A surface that mixes exposed tyrosine rings with aspartates and lysines poses a double problem: a binder must cover the rings while giving the nearby charges partners to replace the water they lose. Here that surface belongs to the Immunity protein 30 domain-containing protein of Enterocloster aldenensis, and the binder is a nanobody. All structures and outcomes below are computer predictions, not measurements.

Target sequence: MVTYSNAEKKIVESGADAIHKVLAGDDADAKERLLLCLDYYLDPYYKNTLPYESEIIKLLEHVIISGNPLSVKEDALNLLTSYAYPPFYILEQNLGQIEDQLMPDVMYALNMGRSDGLLHALLD

Starting nanobody: QVQLVESGGGLVQAGGSLRLSCGASGTIFNIYPMGWYRQASGKQRELVASITSDGRTEYADSVKGRFTISRDNAKNTVYLQMNSLKPEDTAVYYCKADSEYGGEYFLYWGQGTQVTVSS

Modelled complex:
Amino acid sequence: MVTYSNAEKKIVESGADAIHKVLAGDDADAKERLLLCLDYYLDPYYKNTLPYESEIIKLLEHVIISGNPLSVKEDALNLLTSYAYPPFYILEQNLGQIEDQLMPDVMYALNMGRSDGLLHALLD
Amino acid sequence: QVQLVESGGGLVQAGGSLRLSCGASGTIFNIYPMGWYRQASGKQRELVASITSDGRTEYADSVKGRFTISRDNAKNTVYLQMNSLKPEDTAVYYCKADSEYGGEYFLYWGQGTQVTVSS
Repeated sequence: MVTYSNAEKKIVESGADAIHKVLAGDDADAKERLLLCLDYYLDPYYKNTLPYESEIIKLLEHVIISGNPLSVKEDALNLLTSYAYPPFYILEQNLGQIEDQLMPDVMYALNMGRSDGLLHALLD
Repeated sequence: QVQLVESGGGLVQAGGSLRLSCGASGTIFNIYPMGWYRQASGKQRELVASITSDGRTEYADSVKGRFTISRDNAKNTVYLQMNSLKPEDTAVYYCKADSEYGGEYFLYWGQGTQVTVSS
């Protein structure tokens, strides 16, 4: 069971640069803990209001297109589908970087709120 | 460890009722809420209803007056009574619990139960 602590809360509350440093690093376990902690800050139940929330969303997109373990990418994608809204321009512009296993879930995220459930411009 | 299991979903005609249950299999510290979320096909997951350990509730505007969340602490179970169901309520419904113990924070999601409301 992955958990997080006040150490992760301090990182998130320090700003987007602190979050980026962890997510761009080499410690997959630290990434998982931080992503789990982001659920607390993004879940509307808690009514957190971070001025850098849009930067966090972009960082989550970057995790998905970067050289991360699949579990880390899945956690980032789950945060996007749970709490964020398209457009996700970083994902759209980097579809070639996404593993086939993730592509159905990425396409779901890109098409949230569309009447036909697909982004026509990305599906020739 | 706490495990969350949803039950009570299914197919129901519009105007009907369903009662969802979410069973928790261990000790949950009473400081944190439990809640119901739903995700319709092609939609973002949304918070539907929440309840604190002391029984305070909140609801999404779309379900107010139709849905009631309740909690049985003795059974470690949370319920969602869904009345006057509409096709727009069709979704996978998820139970979530957040807890804290010993300076560590725990996040629990159920696997989800499908609710389908036919016209």

Numbering runs sequentially along each chain, with no antibody scheme. Each step changes the parent sequence, the best design so far. Residues are the nanobody's unless marked as the target's.

## Step 1: Ser50, Phe106, Leu107

The binder with leucine in place of Ser50, aspartate in place of Phe106 and isoleucine in place of Leu107 is predicted to badly underperform the parent sequence. Originally, Ser50 meets target Tyr45, Phe106 target Thr3, and Leu107 target Leu36 and Asp39. The variant has no reliable placement, and no single change can be blamed.

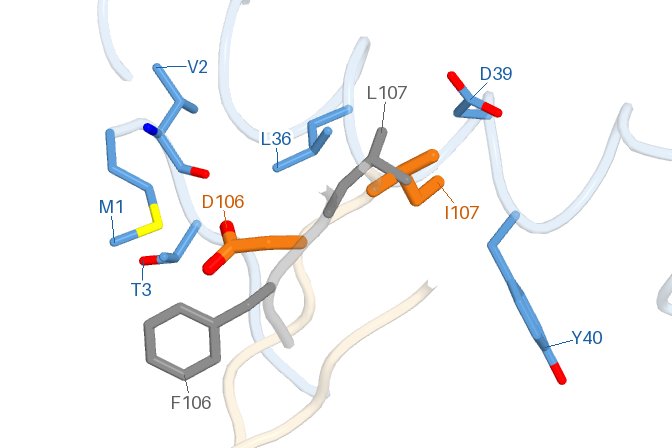
Aspartate at 106 and isoleucine at 107, with old side chains gray, new ones orange, and target residues, including Thr3, Leu36 and Asp39, blue. The close-ups each come from a single predicted structure, whose polar contacts are dashed; the text goes by what most predictions agree on, which may be fewer bonds.

## Step 2: Glu58

Introduced into CDR2, lysine in place of Glu58 is a large setback for predicted binding. Glu58 forms a salt bridge with target Lys47, so reversing its charge probably turns attraction into repulsion.

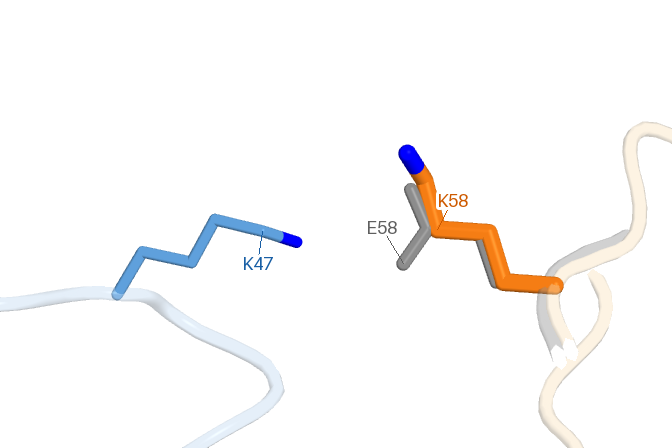
Lysine at 58 near target Lys47, overlaid on the parent's pose.

## Step 3: Glu58

The variant with phenylalanine in place of Glu58 is modelled as a severely compromised binder. A neutral ring would not repel target Lys47, which suggests that losing the carboxylate is itself costly.

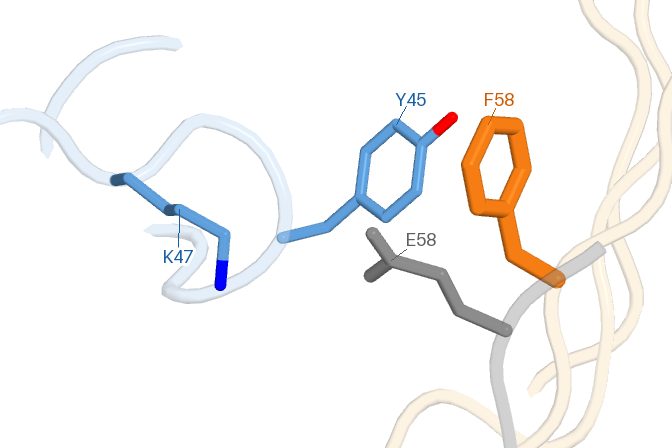
Phenylalanine at 58 with target Tyr45 and Lys47.

## Step 4: Pro33, Gly103, Phe106

With isoleucine in place of Pro33, histidine in place of Gly103 and leucine in place of Phe106, predicted binding falls far below the parent's. Pro33 rests against target Tyr45, Gly103 grazes target Tyr4 to Asn6, and Phe106 covers target Thr3. No dependable complex emerges to show which change matters.

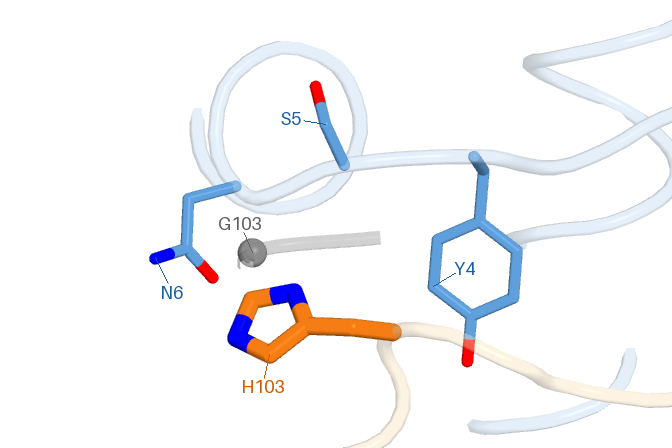
Histidine at 103 near target Tyr4, Ser5 and Asn6, overlaid on the parent's pose.

## Step 5: Gly103, Tyr105, Tyr108

Together, alanine in place of Gly103 and phenylalanine in place of both Tyr105 and Tyr108 are a major predicted setback. In the parent, Tyr105 hydrogen-bonds to target Asn6, and Tyr108 lies against target Met1. Only a methyl is added and two hydroxyls removed, and the cause is unresolved.

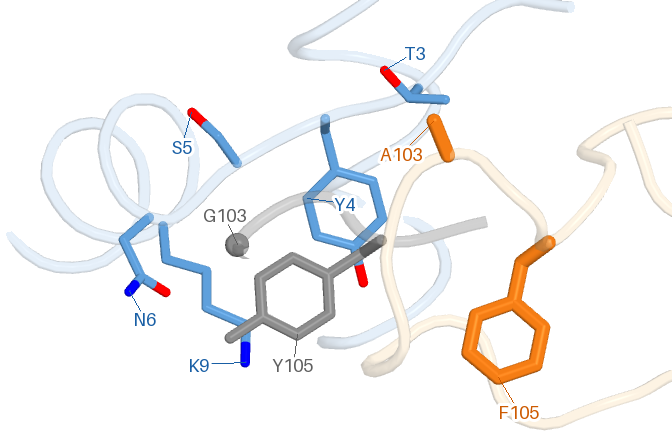
Phenylalanine at 105 and alanine at 103 near target Tyr4, Asn6 and Lys9, overlaid on the parent's pose.

## Step 6: Pro33, Ser50, Tyr105

The variant with threonine in place of Pro33, glycine in place of Ser50 and aspartate in place of Tyr105 is computed to be a far poorer binder. It plausibly loses cover both on target Tyr45 and on target Tyr4, Ser5, Asn6 and Lys9, where Tyr105 lies.

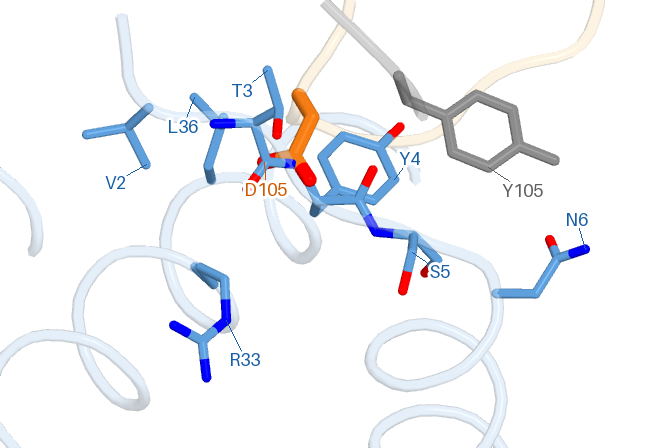
Aspartate at 105 near target Tyr4, Ser5 and Asn6, overlaid on the parent's pose.

## Step 7: Leu107

The binder with glycine in place of Leu107 is predicted to trail the parent sequence by a wide margin. Glycine offers no side chain to target Leu36 and Asp39, and may also loosen CDR3.

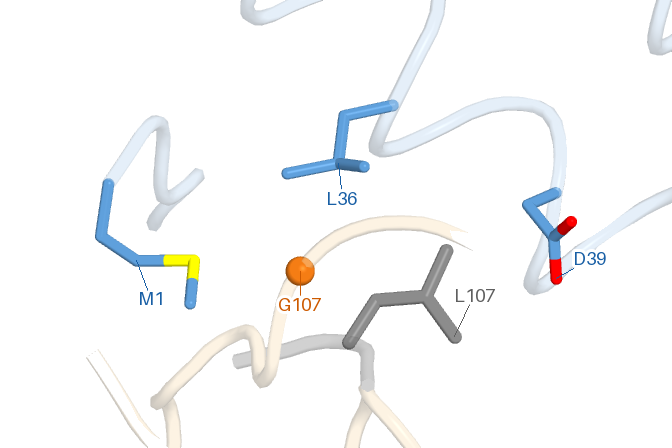
Glycine at 107 near target Leu36 and Asp39, overlaid on the parent's pose.

## Step 8: Ser50

Glutamate in place of Ser50 is a severe setback for modelled binding. The small, neutral serine fits against target Tyr45, where a longer, charged side chain may be crowded or cut off from water.

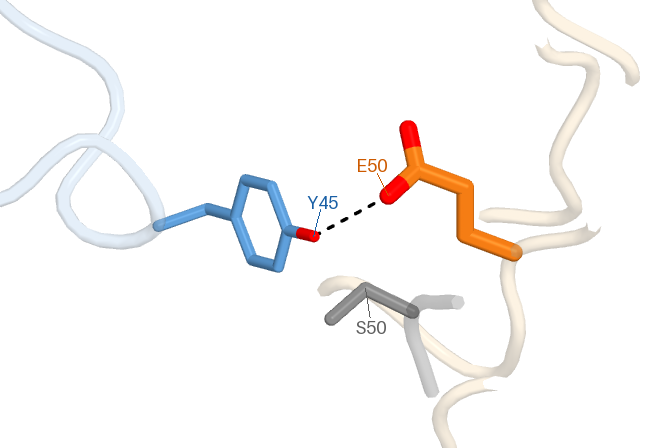
Glutamate at 50 with target Tyr45.

## Step 9: Gly103

The variant with phenylalanine in place of Gly103 behaves as a much weaker binder in the prediction. Glycine only brushes target Tyr4, Ser5 and Asn6, so lost contacts do not explain this. The loop may not accommodate a bulky ring.

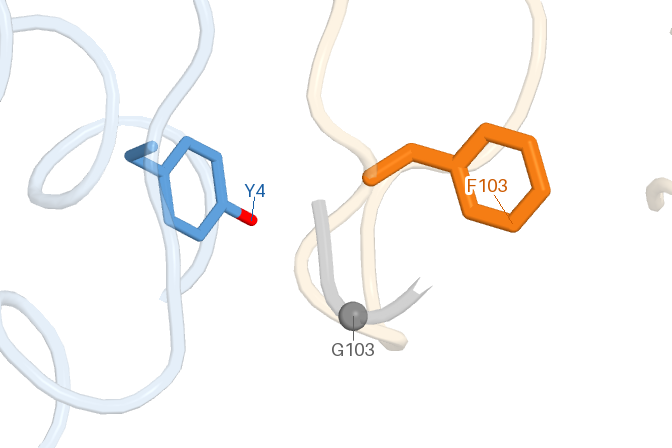
Phenylalanine at 103 near target Tyr4, overlaid on the parent's pose.

## Step 10: Pro33, Gly103, Tyr105

The binder with tyrosine in place of Pro33, aspartate in place of Gly103 and phenylalanine in place of Tyr105 is predicted to outbind the parent sequence by far. All three changes carry forward.

Tyr33 keeps proline's contact with target Tyr45, and Asp103 stays at the fringe. Phe105 retains the backbone hydrogen bond to target Tyr4 and the packing against target Tyr4, Ser5 and Lys9, but lets go of target Asn6. Asp98 also stops packing against target Tyr46. A broader aromatic face at 33 may help, but the contacts do not clearly explain the gain, and no change is isolated.

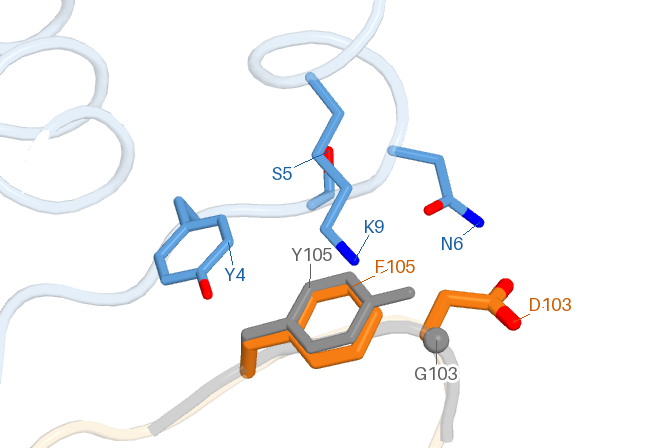
Phenylalanine at 105 and aspartate at 103 with target Tyr4, Ser5, Asn6 and Lys9.

## Step 11: Lys96, Leu107, Tyr108

Introduced into the new parent, asparagine in place of Lys96 and phenylalanine in place of both Leu107 and Tyr108 are a large predicted setback. Neutral asparagine cannot reproduce lysine's salt bridges to target Asp39 and Asp43, though altered packing on target Leu36 and Met1 may also contribute.

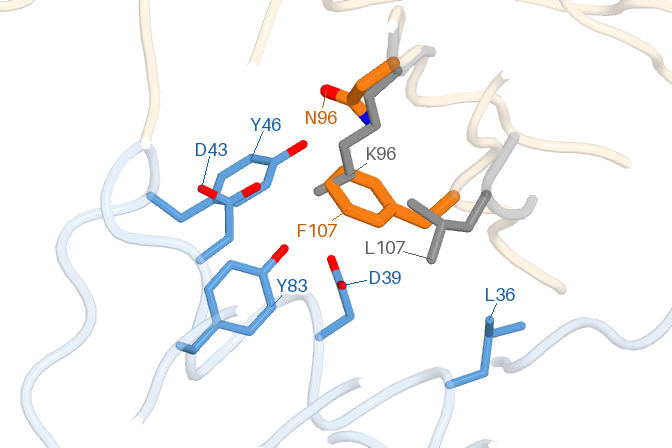
Phenylalanine at 107 and asparagine at 96 near target Leu36, Asp39 and Asp43, overlaid on the parent's pose.

## Step 12: Tyr32

The variant with asparagine in place of Tyr32 is modelled as an improved binder and becomes the parent sequence. Tyr32 only skims target Tyr46, and Asn32 makes no lasting contact. However, Tyr33 and Asp98 now pack against target Tyr46, and Phe105 against target Asn6. The benefit looks indirect: a smaller residue may let the loops settle closer.

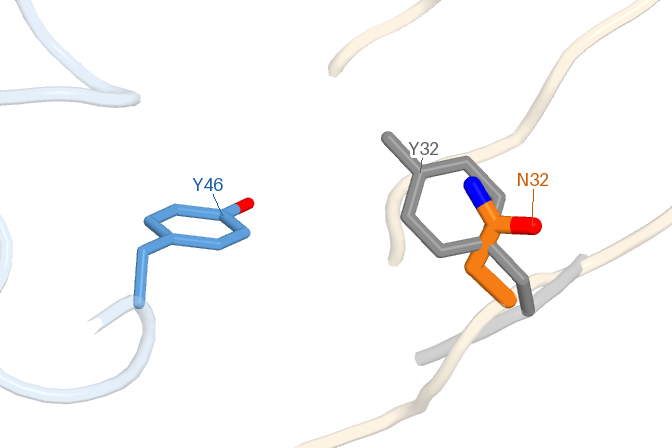
Asparagine at 32 with target Tyr46.

## Step 13: Leu107

The binder with alanine in place of Leu107 is expected to underperform the parent sequence severely. Alanine scarcely reaches target Met1 and Leu36 and loses target Asp39. Tyr33 gains a hydrogen bond to target Asp43, but Asp98 comes close to that same negative charge. As with glycine, leucine's bulk appears to be missed.

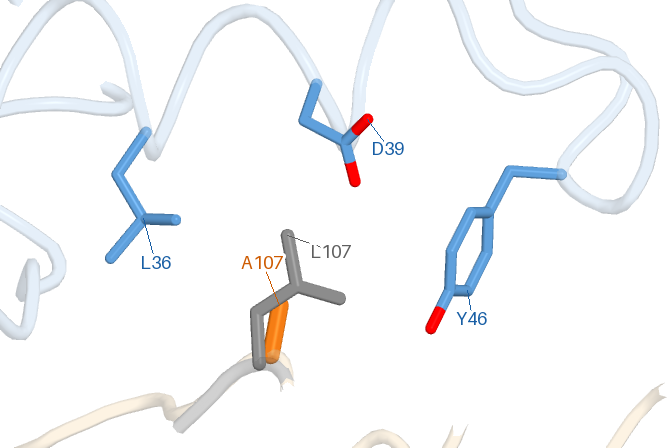
Alanine at 107 with target Leu36, Asp39 and Tyr46.

## Step 14: Lys96, Asp98, Tyr108

Serine in place of Lys96, glutamate in place of Asp98 and arginine in place of Tyr108 are jointly a major setback for computed binding. No trustworthy complex results. Target Asp39 and Asp43 again lose their lysine partner, and the hydrogen bond from 98 to target Tyr46 and packing from 108 on target Met1 may also suffer.

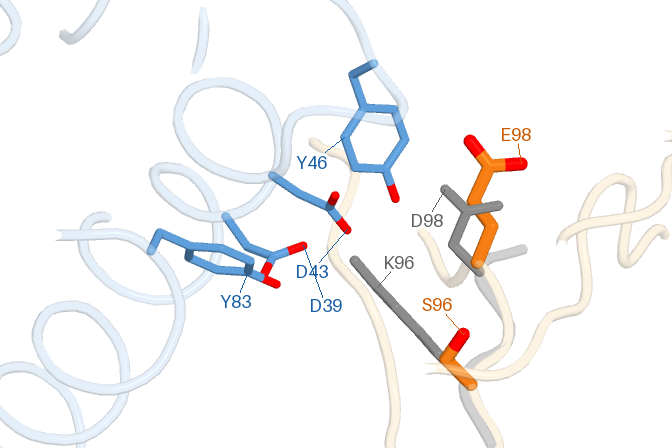
Glutamate at 98 and serine at 96 near target Asp39, Asp43 and Tyr46, overlaid on the parent's pose.

## Step 15: Asp98, Asp103, Phe105

The variant with tryptophan in place of Asp98, leucine in place of Asp103 and glutamate in place of Phe105 is predicted to be heavily compromised. Trp98 still hydrogen-bonds to target Tyr46 and Leu103 stays peripheral, but Glu105 keeps only its packing on target Tyr4, without the backbone bond. The nanobody shifts, and framework Ala40 and Gly42 lose their hydrogen bonds to target Tyr108.

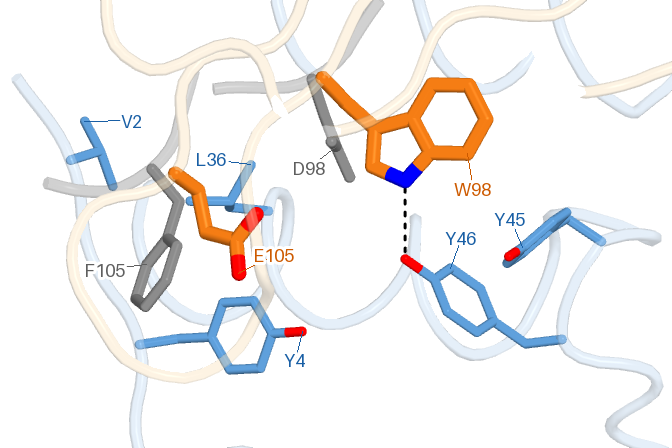
Glutamate at 105 and tryptophan at 98 near target Tyr4, Tyr45 and Tyr46, with the parent overlaid on the new pose.

## Step 16: Tyr33

The binder with serine in place of Tyr33 underperforms the parent sequence in the prediction. Serine hardly reaches target Tyr45 and Tyr46, and extra packing by framework Gln44 does not compensate. This lone change suggests that the ring at 33 contributes.

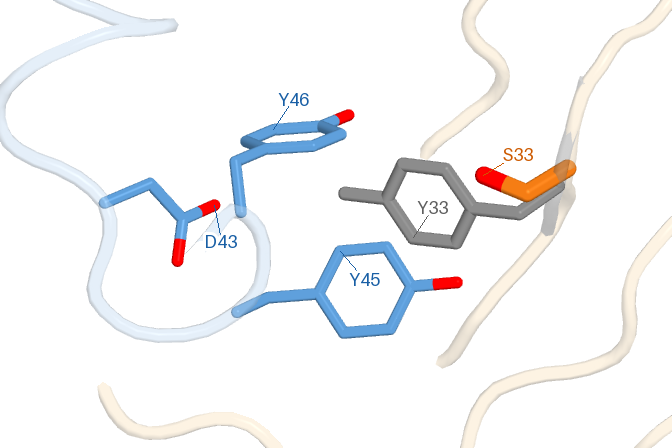
Serine at 33 with target Asp43, Tyr45 and Tyr46.

## Step 17: Lys96, Phe105, Leu107

Phenylalanine in place of Lys96, glutamine in place of Phe105 and valine in place of Leu107 amount to a large predicted setback. They remove the charge facing target Asp39 and Asp43, the ring along target Tyr4 to Lys9, and some reach toward target Leu36. Any of these could explain why no convincing complex emerges.

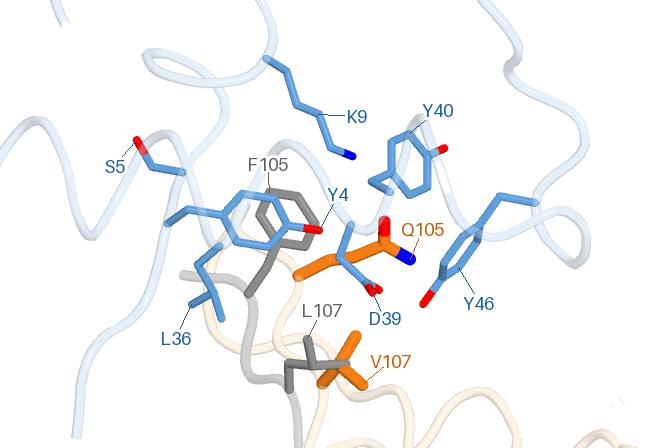
Glutamine at 105 and valine at 107 near target Tyr4, Lys9 and Leu36, overlaid on the parent's pose.

## Step 18: Asp98, Phe106, Leu107

The variant with tryptophan in place of Asp98, leucine in place of Phe106 and tyrosine in place of Leu107 is modelled as a far weaker binder. Local packing survives, and Trp98 and Tyr107 also reach target Tyr4. Yet position 98 loses its hydrogen bond to target Tyr46, as do Ala40 and Lys43 to target Tyr108, and Gln44 to target Ala84. The larger rings may lever the framework away.

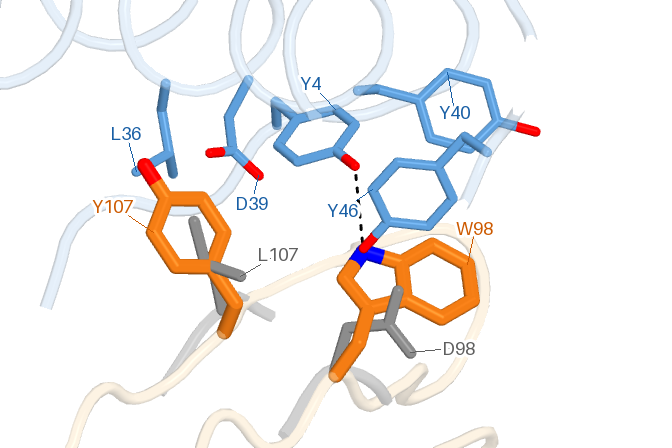
Tyrosine at 107 and tryptophan at 98 with target Tyr4, Leu36, Asp39, Tyr40 and Tyr46.

## What the target wants

The best design carries the changes from steps 10 and 12 (Asn32, Tyr33, Asp103 and Phe105) and is predicted to bind far better than the starting nanobody.

Final sequence: QVQLVESGGGLVQAGGSLRLSCGASGTIFNINYMGWYRQASGKQRELVASITSDGRTEYADSVKGRFTISRDNAKNTVYLQMNSLKPEDTAVYYCKADSEYGDEFFLYWGQGTQVTVSS

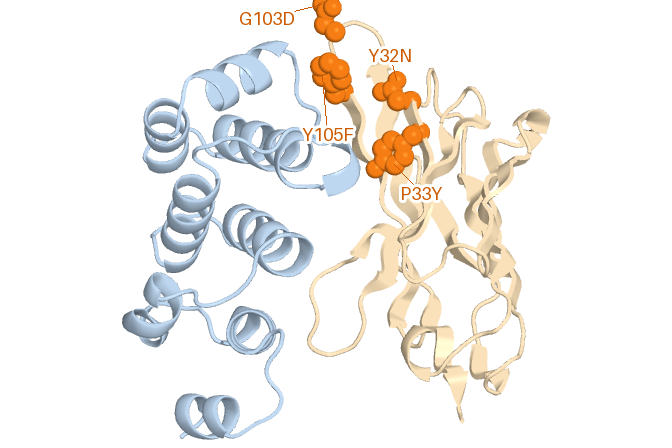
The final complex, with the target pale blue, the nanobody pale orange and the changed side chains as orange spheres.

The predictions favor complementary charges: glutamate at 58 for target Lys47 and lysine at 96 for target Asp39 and Asp43, although Lys96 is never changed alone. Around target Tyr45 and Tyr46, they favor an aromatic ring at 33, a small neutral residue at 50, aspartate at 98 and asparagine over tyrosine at 32. Leucine at 107 suits target Leu36 and Asp39. Rings at 105 and 106 cover the target's N-terminal stretch, though their support comes only from combined changes. The framework also carries the interface, with Tyr37 bonding to target Asp43, and residues within 39 to 45 to target Thr81 through Tyr85, Tyr108 and Gly113.

The predictions argue against removing the salt bridges, shrinking 33 or 107, and placing glutamate at 50 or phenylalanine at 103. They also disfavor added CDR3 bulk that gains local contacts at the expense of the framework's hydrogen bonds.